The target was a DUF192 domain-containing protein from Shewanella. Its binding site combined a largely hydrophobic helical patch with neighbouring strands and loops bearing several arginines. All structures and binding outcomes described here were computed, and none was measured.

Target sequence: MRTTSLSDHLQQPLIKQLYCPDNFWQRLRGLIGRPQLTADEGLFLPRCAAIHMLGMRLPLDIVFLDKELRVQRIVDGLKPGRFARCSQSYHTLELGSGAAQRLKLEIGQQLKIKGFK

Starting sequence of the 93-residue minibinder: NEAEDREGDAESAMLQKMSLAELRVVMMEKIEKARDRLRKLGELEEAQAKQNALEDPDDFFRNVRKLAEEAGQTLKAVYVNLIMKFQAQAELQ

Computed backbone of the complex, before any changes:
Amino acid sequence: MRTTSLSDHLQQPLIKQLYCPDNFWQRLRGLIGRPQLTADEGLFLPRCAAIHMLGMRLPLDIVFLDKELRVQRIVDGLKPGRFARCSQSYHTLELGSGAAQRLKLEIGQQLKIKGFK
Amino acid sequence: NEAEDREGDAESAMLQKMSLAELRVVMMEKIEKARDRLRKLGELEEAQAKQNALEDPDDFFRNVRKLAEEAGQTLKAVYVNLIMKFQAQAELQ
Repeated sequence: MRTTSLSDHLQQPLIKQLYCPDNFWQRLRGLIGRPQLTADEGLFLPRCAAIHMLGMRLPLDIVFLDKELRVQRIVDGLKPGRFARCSQSYHTLELGSGAAQRLKLEIGQQLKIKGFK
Repeated sequence: NEAEDREGDAESAMLQKMSLAELRVVMMEKIEKARDRLRKLGELEEAQAKQNALEDPDDFFRNVRKLAEEAGQTLKAVYVNLIMKFQAQAELQ
């Protein structure tokens, strides 16, 4: 996977190591078989509006974004084996459990991803 | 929202009652619809389309089986998850 970063609308850093899948299988596998995310890590899934916690052992925070990267929905601590969807979203972030609250993410907040339009 | 989550849970439960053969047919249908939606939105790039593994269904389903083993999940659970993910992709706004 390639690595980029997440920042707020003022370009203040939020996540320093944001993983992006480079192909369909990386996108499908997601975090399966990877070490638990640190506070500085996340996964960006472009063009994704639903998450199933397949093969995960620990909860994740799920952030659904619209096409312009504005926060549409936040699911704090989605548990293993559970499902979440946001029909109004266009992209998804997976973060370590508790990260959304720690970063003070809010509905409607504008985010930026380095190298992504 | 919680209503969409409940709909997803109900859909998952219904799909889990289907056979693997039926689920494969549904999955291929949802994949096709998802690709068509992305094409209509101008978001499907040629390189990304090639890596969707739709060009070789046998290779695709072999890789799905490997994913199920890696995830420690049944093949049915993986099929249900992928169907729901591709359906969400097909409905992308």

In the starting model, binder helix 4 lay against target F24, W25, L28 and I32, helix 5 reached target H52, L54 and F83, and helix 1 met target R73 and A84. Each variant was built from and compared with the working design, the best obtained up to that point.

Consider first N63I with L92E, which greatly worsened predicted binding. Binder N63 had rested on target W25, and L92, in the terminal loop, on target R47 and Y90. The variant could not be placed reliably on the target. Putting a charge in place of the leucine may have spoiled its packing, but the two substitutions were not separated.

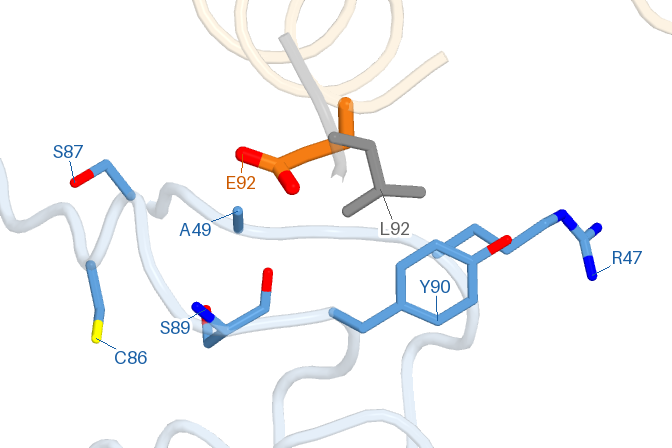
Binder L92E near target R47, A49 and Y90, with the old side chain in gray, the new one in orange and target residues in blue. Dashes in these pictures mark polar contacts in a single prediction; the text goes by what most predictions agree on, which may be fewer bonds.

The E7Y and Q51Y variant was assessed next, and its modelled binding was weaker than that of the working design. Neither original residue had a consistent partner. Binder Y7, in helix 1, met target H52, while Y51, in helix 3, only grazed target R27. The binder shifted, suggesting that the added rings did not fit the original arrangement.

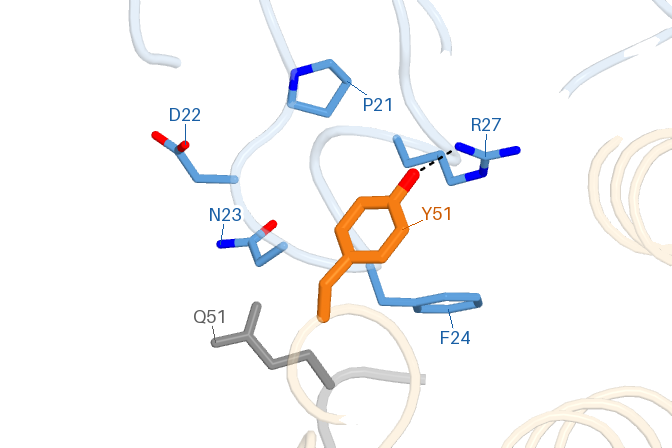
Binder Q51Y beside target N23, F24 and R27.

When introduced together, Q51W and F60Y impaired predicted binding. Binder W51 reached target N23, F24 and R27, and Y60 kept the phenylalanine's contacts with target F24 and W25 while adding L28. However, the binder moved again, and its E43 and Q89 lost interactions with target R47. That displacement may have outweighed the extra aromatic packing.

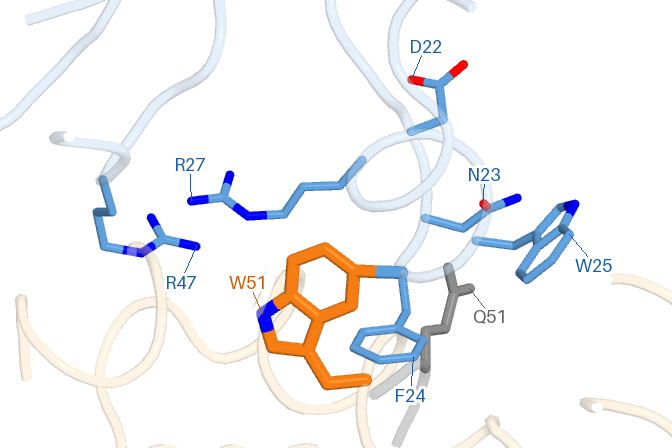
Binder Q51W with target N23, F24, W25 and R27.

The computed verdict on D9E with F60M was improved binding. In helix 1, binder D9 had scarcely reached target R82 and F83, whereas glutamate, one methylene longer, formed a salt bridge with R82 and a hydrogen bond to the F83 backbone. Binder M60 only brushed target F24, so the longer acid seemed the likelier source of the gain. Both substitutions entered the working design.

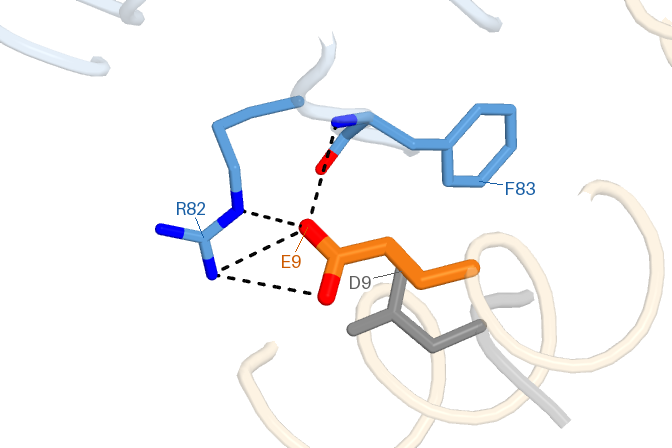
Binder D9E beside target R82 and F83.

The K85A substitution helped predicted binding greatly and was carried forward. The lysine in helix 5 had made only marginal contact with target A50 and H52, but alanine sat against target L31. Binder Q16 also gained contact with target L54, and binder Q73 and V78 with target I32. Removing a long, charged side chain probably let the helix settle against this hydrophobic surface.

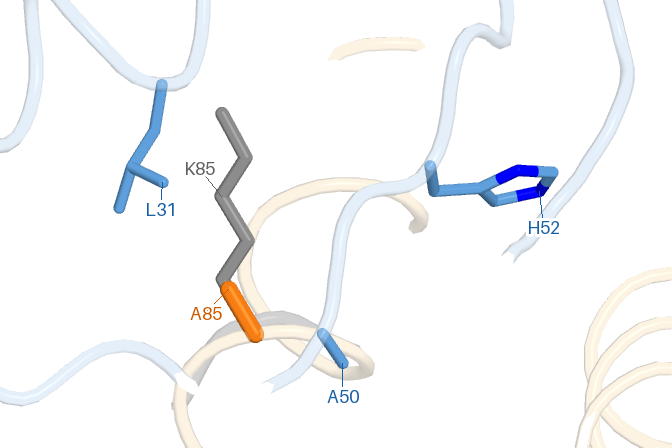
Binder K85A among target L31, A50 and H52.

The net result of D5W was much poorer predicted binding. Binder D5, in helix 1, had formed a salt bridge with target R73, touched A84 and hydrogen-bonded to the R85 backbone. Tryptophan held no lasting contact, consistent with this basic edge of the site favoring a carboxylate over a bulky neutral ring.

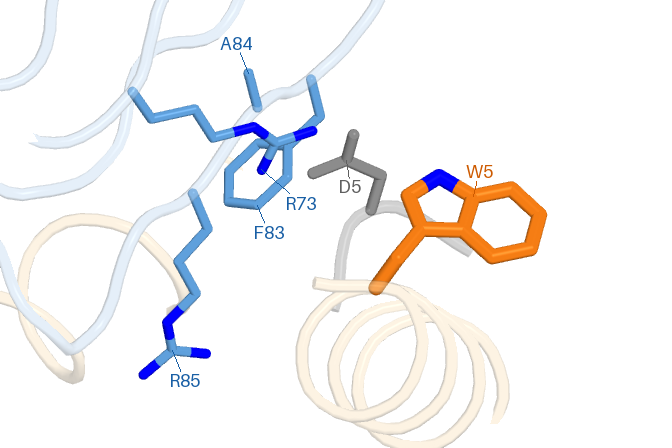
Binder D5W near target R73, A84 and R85.

Consider next F86G, which sharply worsened modelled binding. The phenylalanine in helix 5 had lain against target F24 and L28, and glycine kept only a glancing contact with L28. New contacts elsewhere did not compensate. Glycine probably left a hydrophobic gap, and its flexibility may also have destabilized the helix.

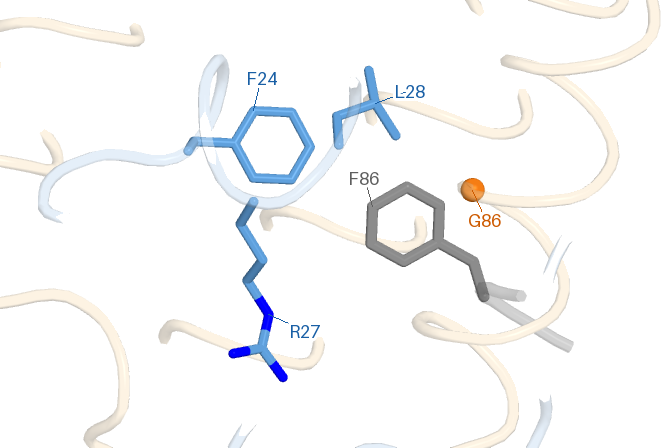
Binder F86G with target F24, R27 and L28.

For the variant carrying L38V and V80P, predicted binding was far weaker than that of the working design. Binder L38, in helix 2, had contacted target R47, and V80, in helix 5, target L54. No dependable model of the complex emerged. Proline lacks the amide hydrogen needed within a helix and was a plausible cause, although the shorter valine may have contributed.

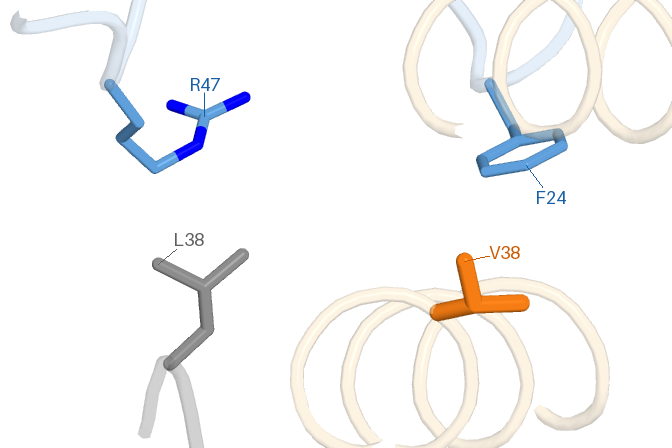
Binder L38V near target F24 and R47, with the variant superimposed on the earlier design's pose.

When introduced into the binder, Q16S and V78M severely impaired computed binding. Shortening Q16 in helix 1 removed its contact with target L54, while M78 in helix 5 met target I32 just as valine had. Contacts with target H52, Y90 and K67 were also lost, suggesting a disturbance that spread beyond either substitution.

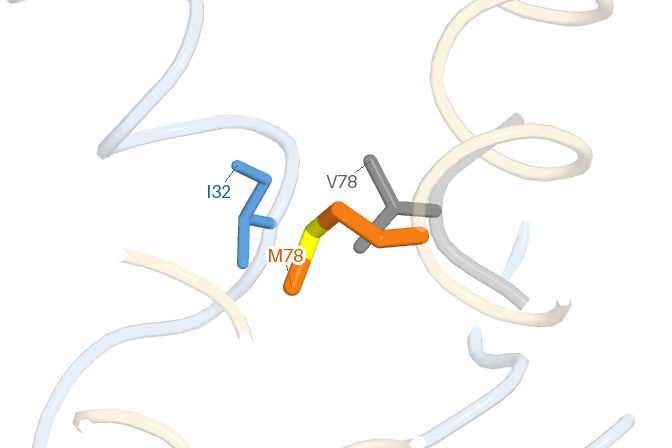
Binder V78M beside target I32.

The verdict on M60F was improved predicted binding, and this reversion was kept. In the working design, the methionine had come to touch target F24 and W25. Phenylalanine covered both and also L28, and binder E46 gained a salt bridge with target R27. The ring apparently suited this aromatic patch better, which supported D9E as the source of the earlier paired gain.

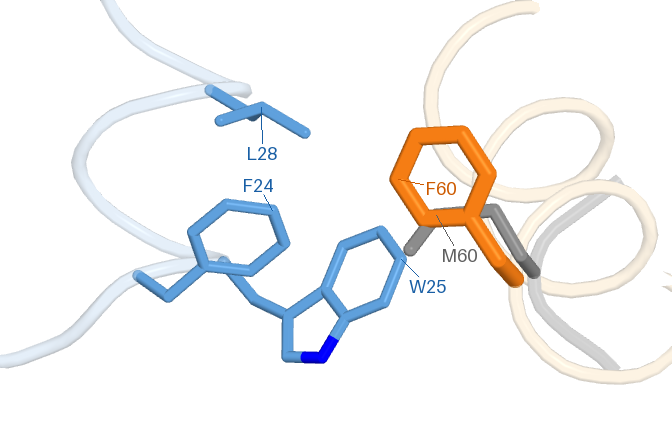
Binder M60F against target F24, W25 and L28.

The S12D substitution hurt predicted binding badly. Both serine and aspartate at this helix 1 position touched and hydrogen-bonded to target H52, so the local contacts did not explain the result. Nearby, binder D5 and E9 lost interactions with target A84, R82 and F83, perhaps because another negative charge unsettled an already acidic helix face.

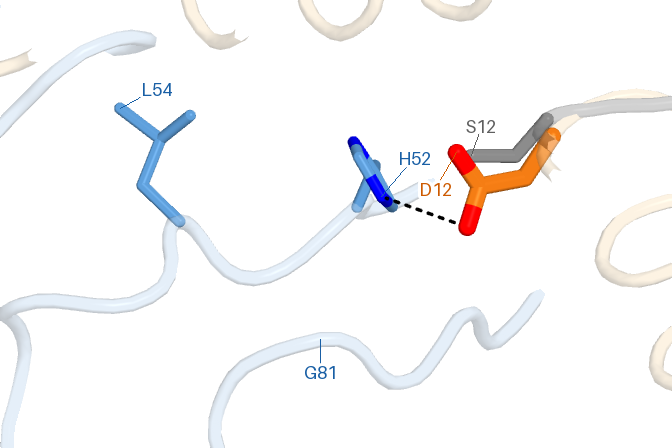
Binder S12D near target H52, L54 and G81.

On balance, D5E left predicted binding essentially unaffected and was not adopted. Glutamate preserved the salt bridge with target R73 but gave up the contacts with A84 and the R85 backbone. Taken with the tryptophan variant, this suggested that charge pairing mattered more here than exact side-chain length.

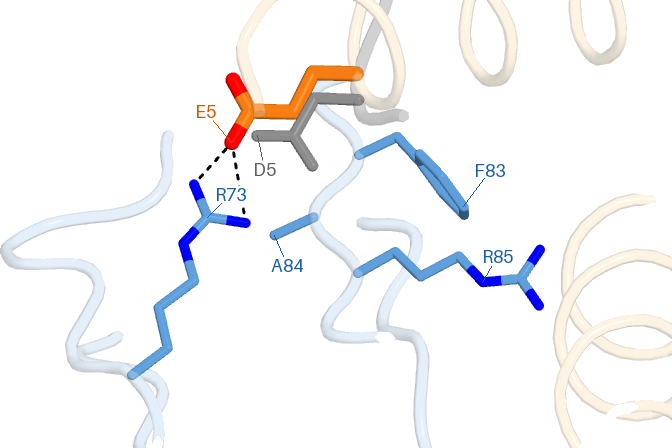
Binder D5E near target R73, A84 and R85.

Consider also N63D, which left modelled binding about the same. Aspartate rested on target W25 as the similarly shaped asparagine had, so this helix 4 position appeared to tolerate a negative charge without benefiting from it. The working design kept N63.

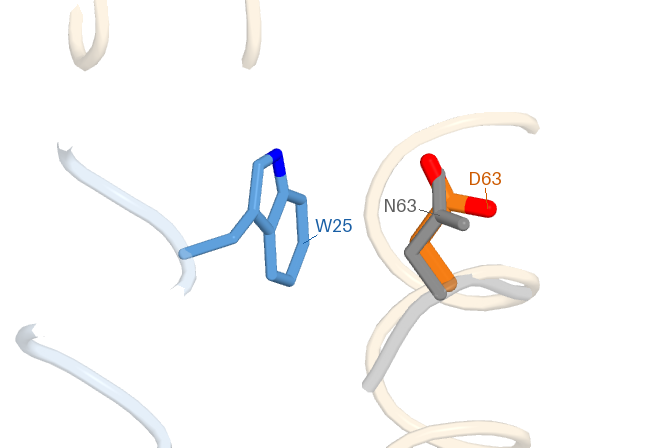
Binder N63D beside target W25.

The E43M and E46R variant was predicted to bind more weakly than the working design. Binder E43, in a loop, had paired with target R47 and hydrogen-bonded to Y90, while E46, in helix 3, had formed salt bridges with target R27 and R47. Methionine found no stable partner, and the new arginine lay close to the positive charge of R47. Lost attraction and added repulsion could both have contributed.

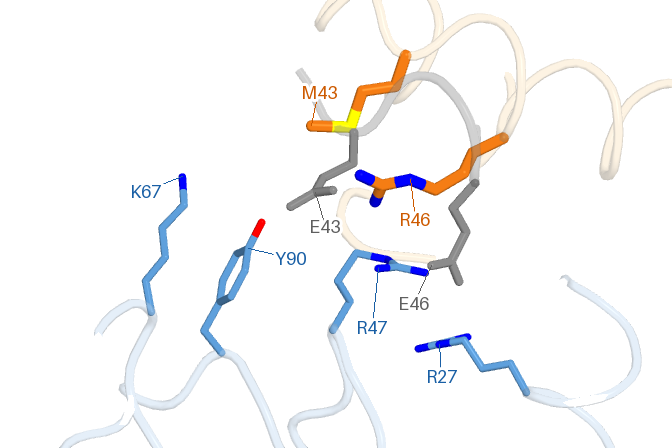
Binder E43M and E46R with target R27, R47, K67 and Y90.

Introduced alone, F60D greatly impaired predicted binding. The phenylalanine had covered target F24, W25 and L28, and with aspartate no reliable binding orientation was found. A short carboxylate would be costly to remove from water and probably could not replace the ring on this nonpolar surface.

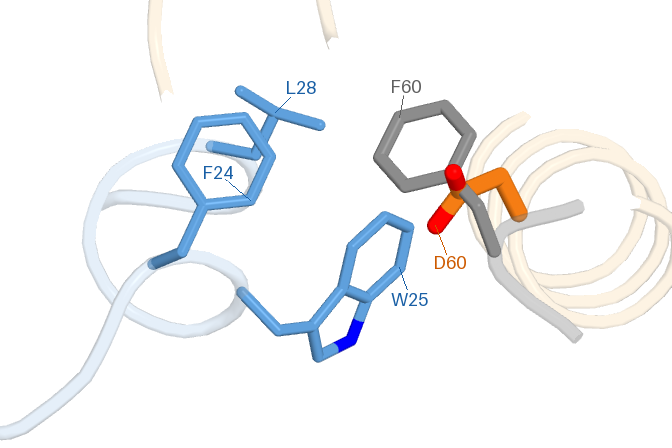
Binder F60D with target F24, W25 and L28.

For T74S with N81I, the computed verdict was roughly steady binding, and neither was retained. Binder loop position 74 had no persistent contact with either side chain. In helix 5, N81I exchanged a hydrogen bond to the target L54 backbone for packing against L31, I32 and L54, possibly an even trade.

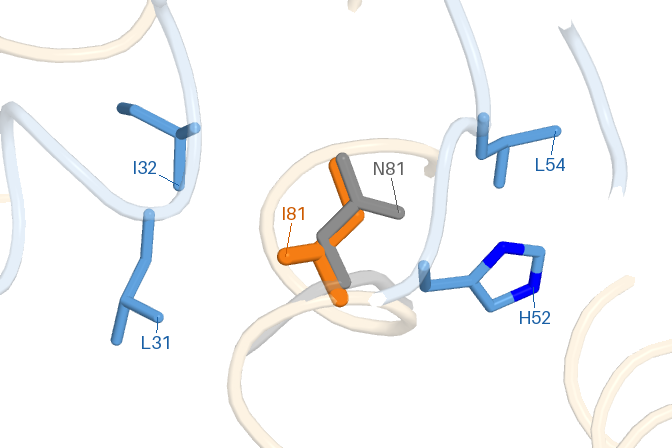
Binder N81I among target L31, I32, H52 and L54.

The F60L and M84S pair hurt predicted binding severely. Binder L60 kept target W25 but lost F24 and L28, while in helix 5 the serine touched target H52 instead of the F83 that methionine had reached. Reduced hydrophobic coverage at both positions was a likely explanation, although their separate effects were unknown.

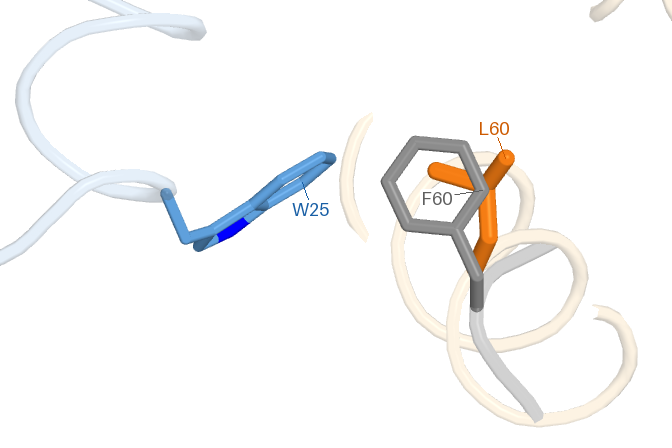
Binder F60L beside target W25, with the old binder superimposed on the new pose.

The best design overall was the one obtained after the M60F reversion. It differed from the start only by D9E and K85A, had a confidently modelled interface and was predicted to bind far better.

Final sequence: NEAEDREGEAESAMLQKMSLAELRVVMMEKIEKARDRLRKLGELEEAQAKQNALEDPDDFFRNVRKLAEEAGQTLKAVYVNLIMAFQAQAELQ

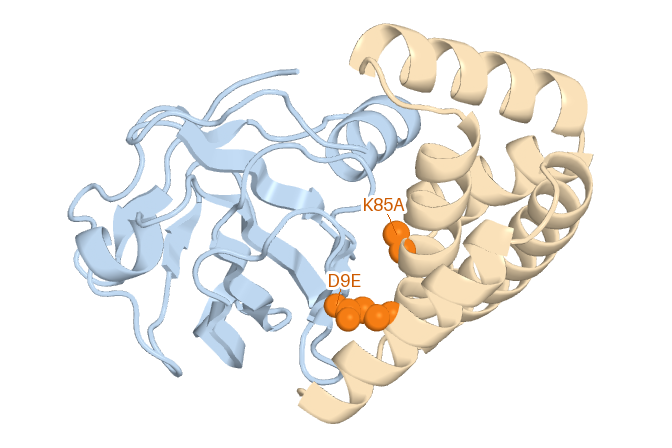
The whole final complex, with the target in pale blue, the binder in pale orange and the side chains introduced by D9E and K85A as orange spheres.

Overall, the predictions favored a hydrophobic centre bordered by acidic residues. At the centre, binder F60 and F86, together with L67 and L82, covered the target's helical patch from F24 to I32. Phenylalanine was the preferred residue tried at binder position 60, and a small alanine at position 85 suited target L31 far better than lysine. Around this centre, the models favored binder aspartate or glutamate at position 5 for target R73, glutamate at 9 for target R82, and neutral serine at 12 beside target H52. Paired substitutions gave less direct support for keeping binder E43 and E46 near target R47 and R27, Q16 on target L54 and M84 on target F83. The predictions disfavored aspartate at binder position 12 or 60, loss of the acids facing target arginines, and variants that placed glycine or proline in helix 5 or a bulky aromatic residue at position 51.